# Nanobody contacts with a gammaproteobacterial ATPase

The target is an ATPase from Gammaproteobacteria, or possibly one domain of it: MHNYTVKYLFNGEPRTHSFELSQARLPVHEAAMHLLQLHLGDAENSLVMPTADSTPEEILEQAERVGLTRIEVVGLAG

Starting nanobody, numbered sequentially along the chain: DVQLVESGGGVVQPGGSLRLSCVASGYTGSILWMGWYRQAPGKEREKVAHITDDGGTAYADSAKGRFTISRDESKNTVYLQMNSLRPEDTAAYYCRAYFPDDFRFYWGQGTLVTVSS

Co-folded model of the target and the binder:
Amino acid sequence: MHNYTVKYLFNGEPRTHSFELSQARLPVHEAAMHLLQLHLGDAENSLVMPTADSTPEEILEQAERVGLTRIEVVGLAG
Amino acid sequence: DVQLVESGGGVVQPGGSLRLSCVASGYTGSILWMGWYRQAPGKEREKVAHITDDGGTAYADSAKGRFTISRDESKNTVYLQMNSLRPEDTAAYYCRAYFPDDFRFYWGQGTLVTVSS
Repeated sequence: MHNYTVKYLFNGEPRTHSFELSQARLPVHEAAMHLLQLHLGDAENSLVMPTADSTPEEILEQAERVGLTRIEVVGLAG
Repeated sequence: DVQLVESGGGVVQPGGSLRLSCVASGYTGSILWMGWYRQAPGKEREKVAHITDDGGTAYADSAKGRFTISRDESKNTVYLQMNSLRPEDTAAYYCRAYFPDDFRFYWGQGTLVTVSS
């Protein structure tokens, strides 16, 4: 298991969230996907969410549209 | 395999209380998000409440003031305390949780709550 600290802005306010994941790295677009689910995931099958076919760029663009910006993955453990 | 197992449903009179539990198992990593949804016969499924891994909560308007979501210290179990139950609360109640390792939500199989005299 690996711990990733993700720093970001949500509507301009600094936020930090830690994820415990089994994968050995965390690309920024995957962190963005988790942040989207954290903030907007209560909507079942929302059309606002990226789909399984979304590209990394599309995921990041959607994150920006809902106010998730400056996403940085910090603290790769090991 | 990830499993979410609900319990605590039953038949109760109006004004009564029930506590639902949902236990998650078969996963790795963390659970980012856990919540309760309900579906009455012939109606669309609706959110009732959710809790995030950092302790934030949100409630549907129909639940505010009567229902409380909480989580066990181990974070694998979520509860829904339902007070002042009304006939319109009759529904199947489903647990839903997001697992970042899987990039997906899972649903429980549901527990039935019936509020009638």

All structures and outcomes described here are computed predictions, not experimental measurements.

## CDR contacts with the target's strand and helix

The binder change L32H is predicted to be strongly unfavorable for binding. In the starting design, which is the first incumbent, this CDR1 leucine rests against target H17, F19 and L38. With histidine, the binder cannot be placed reliably on the target. A polar ring is probably a poor substitute for an aliphatic side chain on this largely hydrophobic patch.

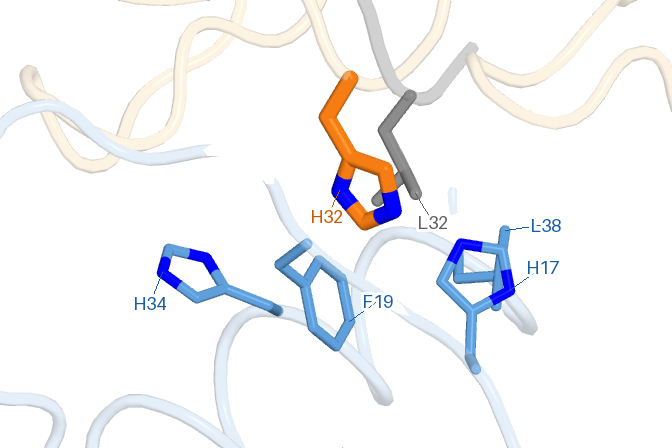
L32H beside target H17, F19, H34 and L38, with the old side chain in gray, the new one in orange and target residues in blue. Here and below, any dashes link polar atoms that lie close in one sampled model; the text counts only contacts that most of the models share.

In the D54S/Y98I variant, predicted recognition of the target is far poorer than in the incumbent. Binder D54 in CDR2 lies against target H17, while Y98 in CDR3 hydrogen-bonds to target H34 and contacts both H34 and Q37. The variant's pose is uncertain. Isoleucine cannot supply the tyrosine's hydrogen bond, but the effects of the paired changes cannot be separated.

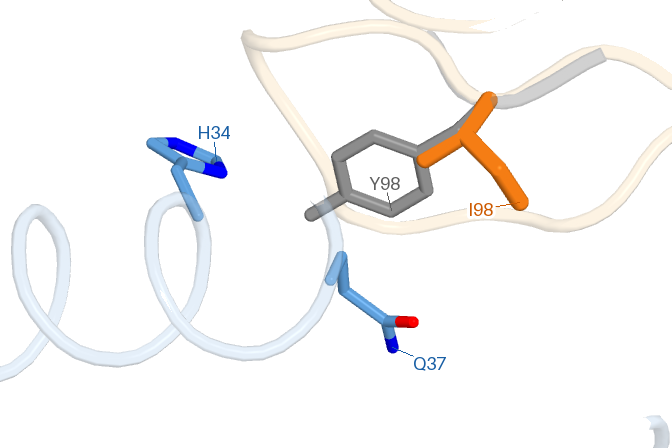
Y98I near target H34 and Q37, with the variant superimposed on the earlier design's pose.

In terms of modelled binding, P100E is a large step backward. The CDR3 proline sits against target L21 in the strand and H34 in the helix, and the glutamate variant has no dependable binding geometry. Removing proline's backbone constraint may loosen the loop, and a carboxylate is unlikely to suit a site beside leucine.

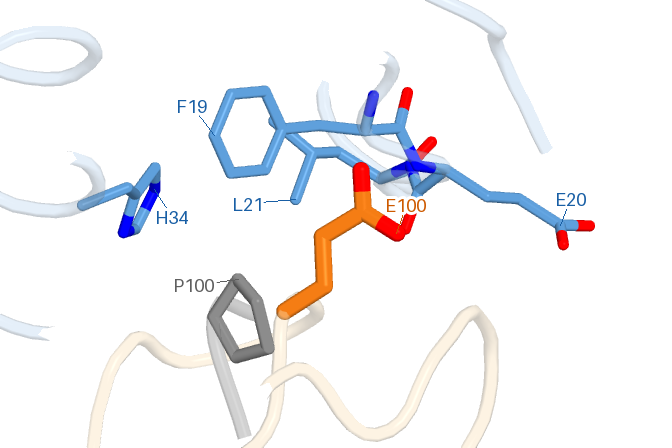
P100E overlaid on the earlier design's pose, with target F19, E20, L21 and H34.

The combination of L32F and D53I is computed to be highly unfavorable for binding. It enlarges the binder side chain facing target H17, F19 and L38, and removes the CDR2 carboxylate that hydrogen-bonds to H17. No trustworthy complex emerges. Crowding, the lost hydrogen bond or both could be responsible.

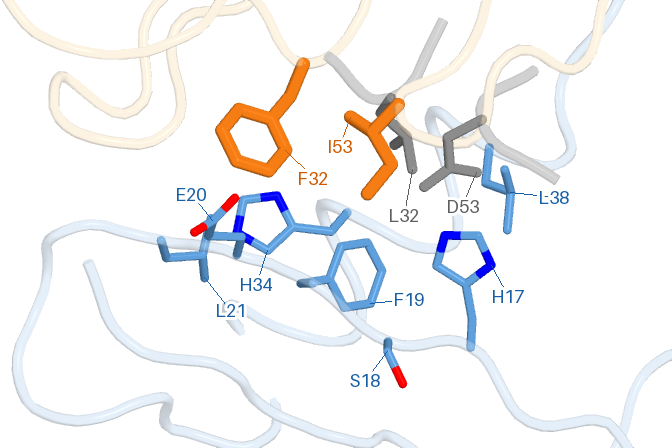
L32F and D53I with the target strand from H17 to L21 and helix residues H34 and L38.

In the S30V variant, recognition is expected to be much poorer than in the incumbent. Binder S30 in CDR1 forms a backbone-to-backbone hydrogen bond with target E20. Valine has the same backbone groups, so its branched side chain may hinder the close approach, although the variant's placement is too uncertain to confirm this.

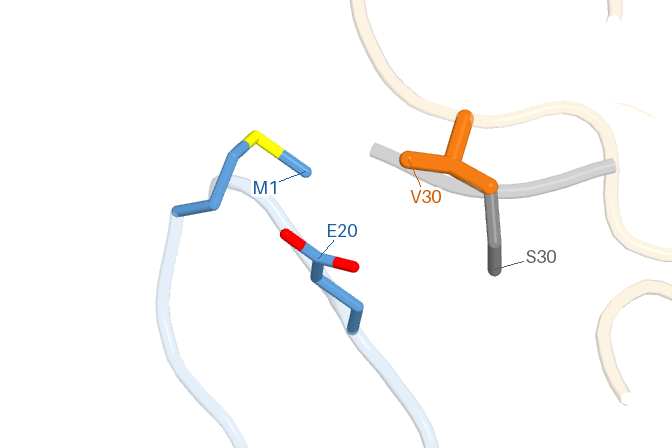
S30V alongside target M1 and E20.

For predicted binding, S30N with L32Y is a major step backward. These CDR1 changes alter the residue bonded to target E20 and the leucine lying on target H17, F19 and L38, and the new contacts cannot be established. The result fits a poor tolerance for rings at binder position 32, without isolating that cause.

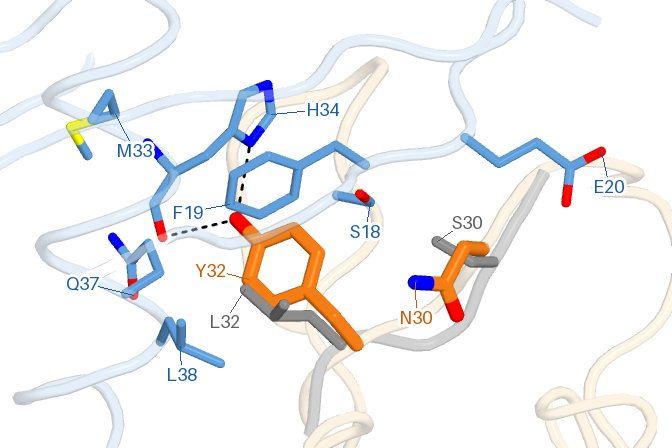
S30N and L32Y among target residues including F19, E20, H34 and L38.

D101S is predicted to be very unfavorable for binding. Binder D101 in CDR3 fits against target L21 and S22 and hydrogen-bonds to both the backbone and side chain of S22. The variant lacks a well-defined pose, plausibly because the shorter serine cannot reproduce that arrangement. The starting design remains the incumbent.

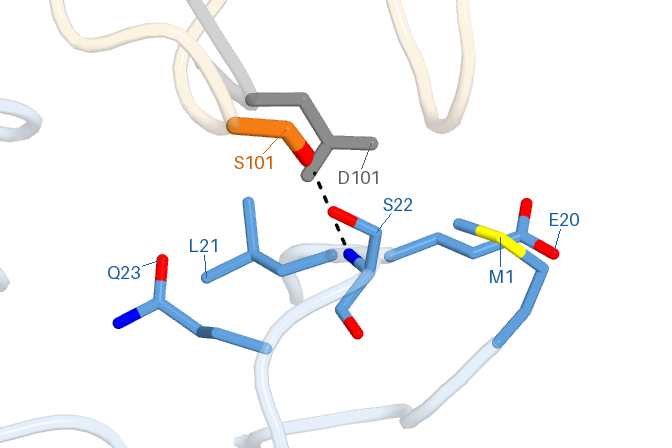
D101S with target M1, E20, L21, S22 and Q23.

## The rim of the interface

In the T28I/D102Q variant, predicted recognition of the target is improved over the incumbent. Binder T28 in CDR1 only grazes target M1 and S22, and isoleucine grazes S22 alone. CDR3 position 102 has no persistent target contact before or after. Elsewhere, binder L32 gains contact with target Q37. These small differences do not clearly explain the gain or assign it to either change. Both are carried forward in the new incumbent.

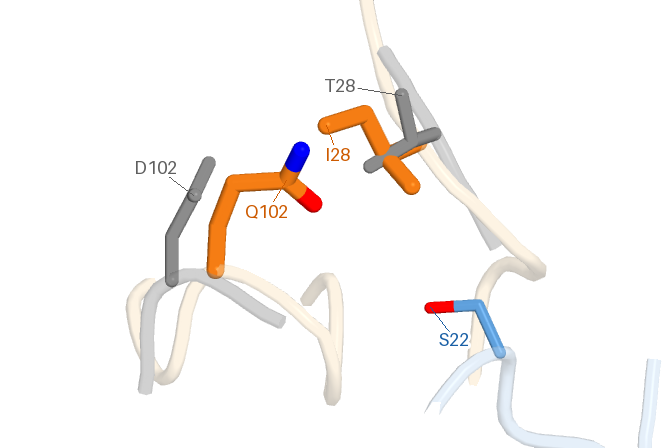
T28I and D102Q with target S22, the old binder superimposed on the new pose.

## Contacts along the target helix

In terms of computed binding, T52Y is a step backward from this incumbent. The CDR2 threonine sits against target L38, whereas tyrosine instead hydrogen-bonds to target D42. Binder D54 also loses its contact with target H17. The new polar bond apparently does not repay the loss of a compact fit.

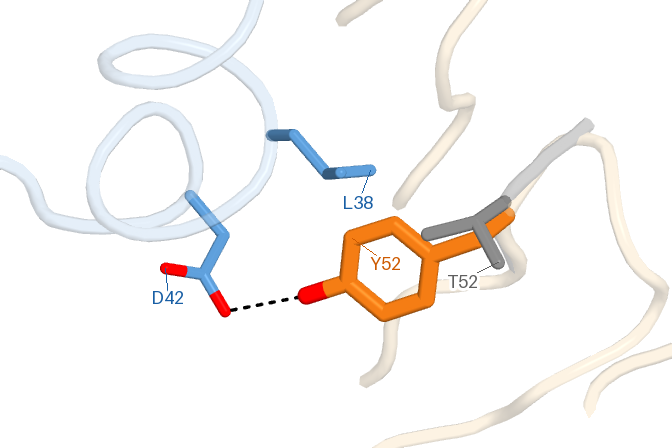
T52Y near target L38 and D42.

F103P is modelled as strongly unfavorable for binding. The CDR3 phenylalanine lies across target E30 and H34, while proline only brushes H34. Contact between binder H50 and target D42 disappears too. Proline offers much less surface to the helix and may also distort the loop.

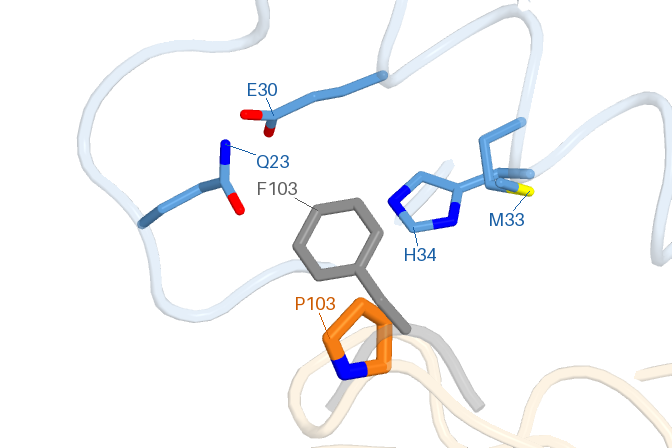
F103P with target Q23, E30, M33 and H34.

In the S30R/Y98T variant, predicted recognition is far poorer than in the incumbent. Binder R30 trades a hydrogen bond to the backbone of target E20 for packing and a salt bridge with that residue. Binder T98 stays against target Q37 and hydrogen-bonds to it, but lacks the tyrosine's bond to target H34.

The surroundings also shift. Binder W33 gains contact with target L38 but loses its bond to the Q37 backbone, and binder D54 and F99 gain bonds to target H17 and Q37, respectively. Binder H50 parts from target D42, and binder P100 from target H34. Reduced engagement of H34 may outweigh the additions, though neither change is tested alone.

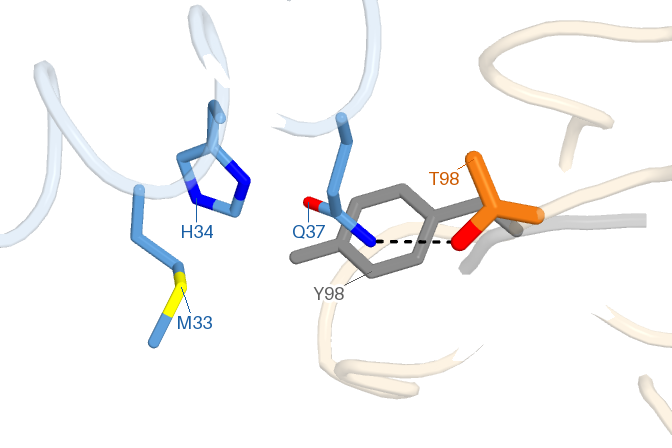
Y98T beside target M33, H34 and Q37.

## Around target G41 and D42

In terms of predicted binding, H50R is an improvement over the incumbent. The CDR2 histidine contacts and hydrogen-bonds to target D42. Arginine keeps the close contact and forms a salt bridge. Its sustained positive charge probably complements the carboxylate better than a mostly neutral histidine does. H50R joins the incumbent.

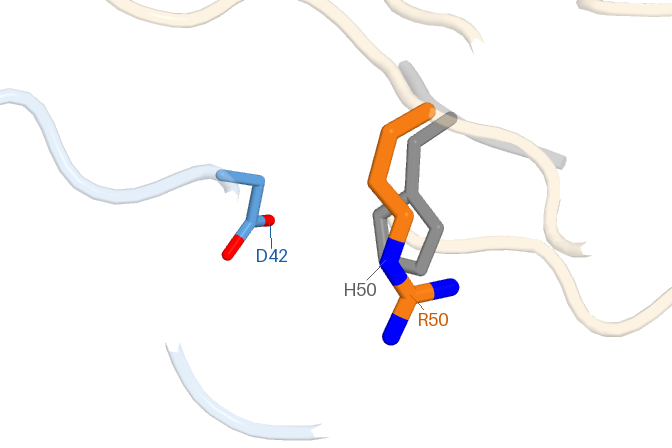
H50R and target D42.

R50K is expected to be unfavorable for binding. Lysine preserves the contact and salt bridge with target D42 and adds a hydrogen bond to the backbone of target L38, while binder W33 loses a hydrogen bond to target Q37. Charge alone therefore seems insufficient, and arginine's flat guanidinium group may fit the site better. R50 is retained.

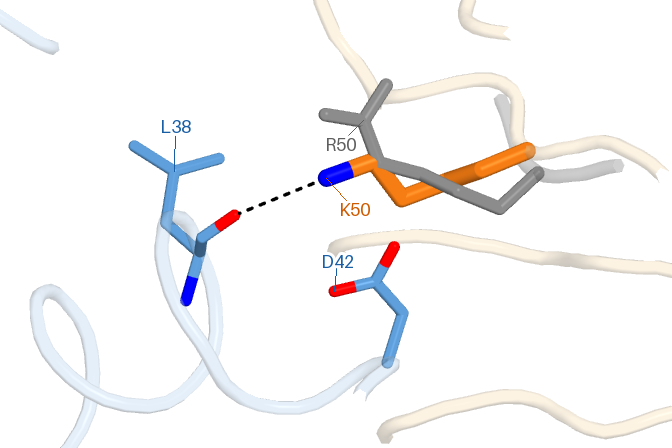
R50K next to target L38 and D42.

In the F105Q variant, modelled recognition is improved over the incumbent. The CDR3 phenylalanine makes only marginal contact with target Q37. Glutamine settles against Q37 and hydrogen-bonds both to it and to the backbone of target G41. Binder R96 moves its hydrogen bond from the target backbone at G41 to that at D42. Binder W33 loses a bond to target Q37, and framework Y37 loses contact with target E44. An amide appears to suit this polar site better than an underused aromatic ring, and F105Q is carried forward.

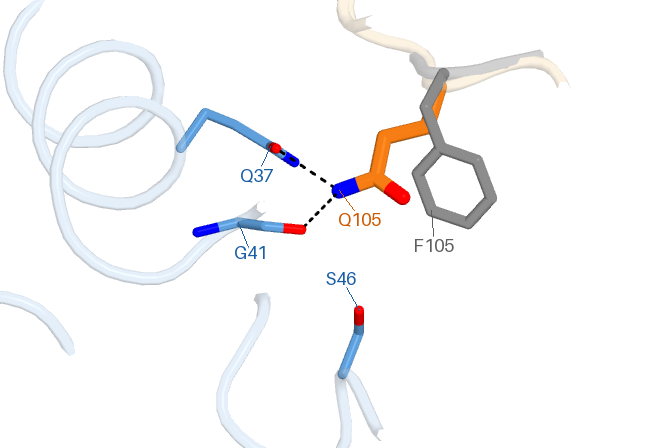
F105Q with target Q37, G41 and S46.

## The target strand and the CDR2 face

For computed binding, P100R is a large step backward from the incumbent. Arginine still touches target L21 and H34, but the neighboring binder D101 loses contact with L21. Binder R96 regains its bond to the target G41 backbone, and binder F103 reaches target M33. These shifts do not readily explain so large a loss. Together with P100E, the result suggests that proline's compact shape or backbone constraint matters here.

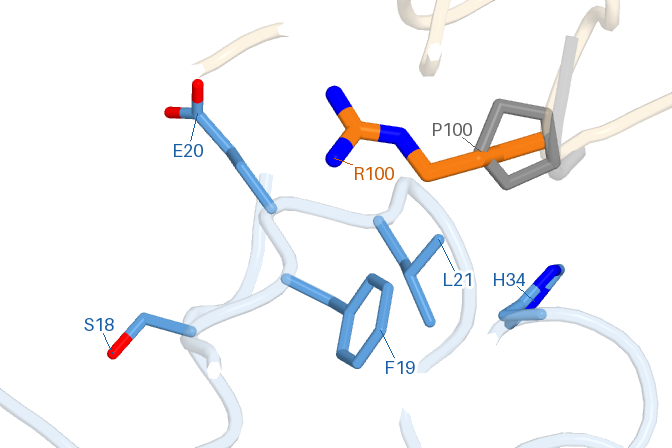
P100R with target S18, F19, E20, L21 and H34.

S30G is predicted to be roughly neutral for binding. Serine's hydrogen bond to the backbone of target E20 gives way to a glancing contact, and binder F103 gains contact with target M33. Given the losses in variants carrying valine, asparagine or arginine here, small size may matter more than the bond itself. The incumbent keeps S30.

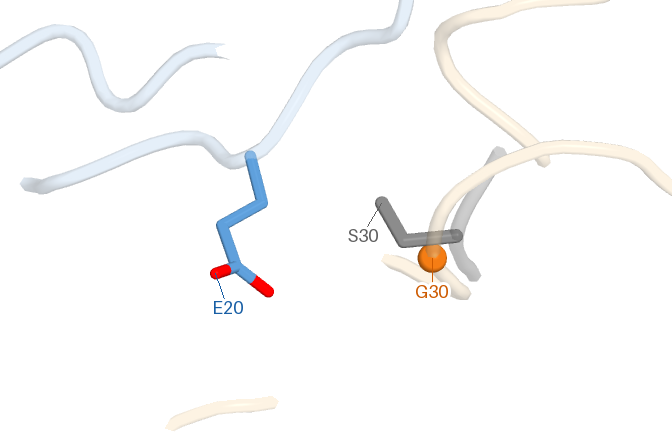
S30G beside target E20.

In the R50Y/D54V variant, predicted recognition is poorer than in the incumbent. Tyrosine stays against target D42 and hydrogen-bonds to the backbone of target L38, but the salt bridge is gone. Valine contacts target H17, as the aspartate does. Loss of the charge pair is a plausible cause, although D54V may contribute. Neither change is kept.

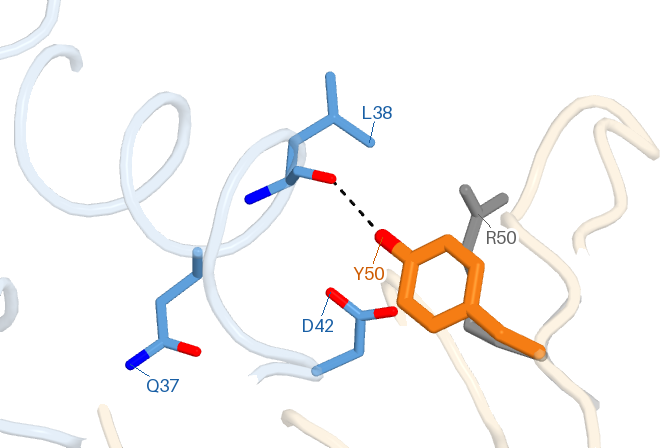
R50Y near target Q37, L38 and D42.

## The complete interface

The best design carries T28I, H50R, D102Q and F105Q. It is predicted to bind far better than the starting nanobody, and its interface is modelled with confidence.

Final sequence: DVQLVESGGGVVQPGGSLRLSCVASGYIGSILWMGWYRQAPGKEREKVARITDDGGTAYADSAKGRFTISRDESKNTVYLQMNSLRPEDTAAYYCRAYFPDQFRQYWGQGTLVTVSS

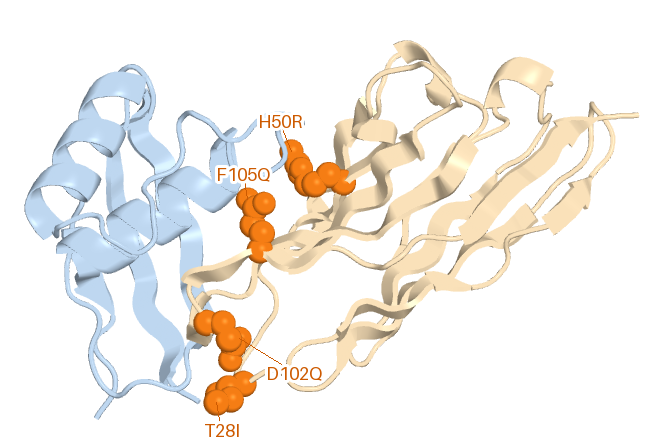
The whole final complex, with the target in pale blue, the binder in pale orange and side chains that differ from the start as orange spheres.

Around target D42, the predictions favor positive charge and hydrogen bonding. Binder R50 and framework K47 form salt bridges with this aspartate, while binder Y37 and R96 bond to its backbone and W33 lies against it. Arginine is preferred to histidine or lysine at binder position 50. At position 105, glutamine is preferred to phenylalanine, probably because it can bond to target Q37 and G41.

Along the target's strand and helix, the predictions favor the binder's original side chains: aliphatic L32 against target F19 and L38, compact T52 against L38, rigid P100 against L21 and H34, the D101 carboxylate at S22, and aromatic F103 over E30 and H34. Binder position 30 does best with a small residue, serine or glycine. Binder Y98, bonded to target H34, and D53 and D54, beside target H17, also appear worth keeping, though that evidence comes only from paired changes. Likewise, I28 and Q102 are supported only as a pair.

The predictions argue against rings at binder position 32, larger side chains at 30 and 52, long charged residues at 100, serine at 101 and proline at 103. An added hydrogen bond or salt bridge does not by itself ensure better predicted binding, particularly when established contacts are lost in exchange.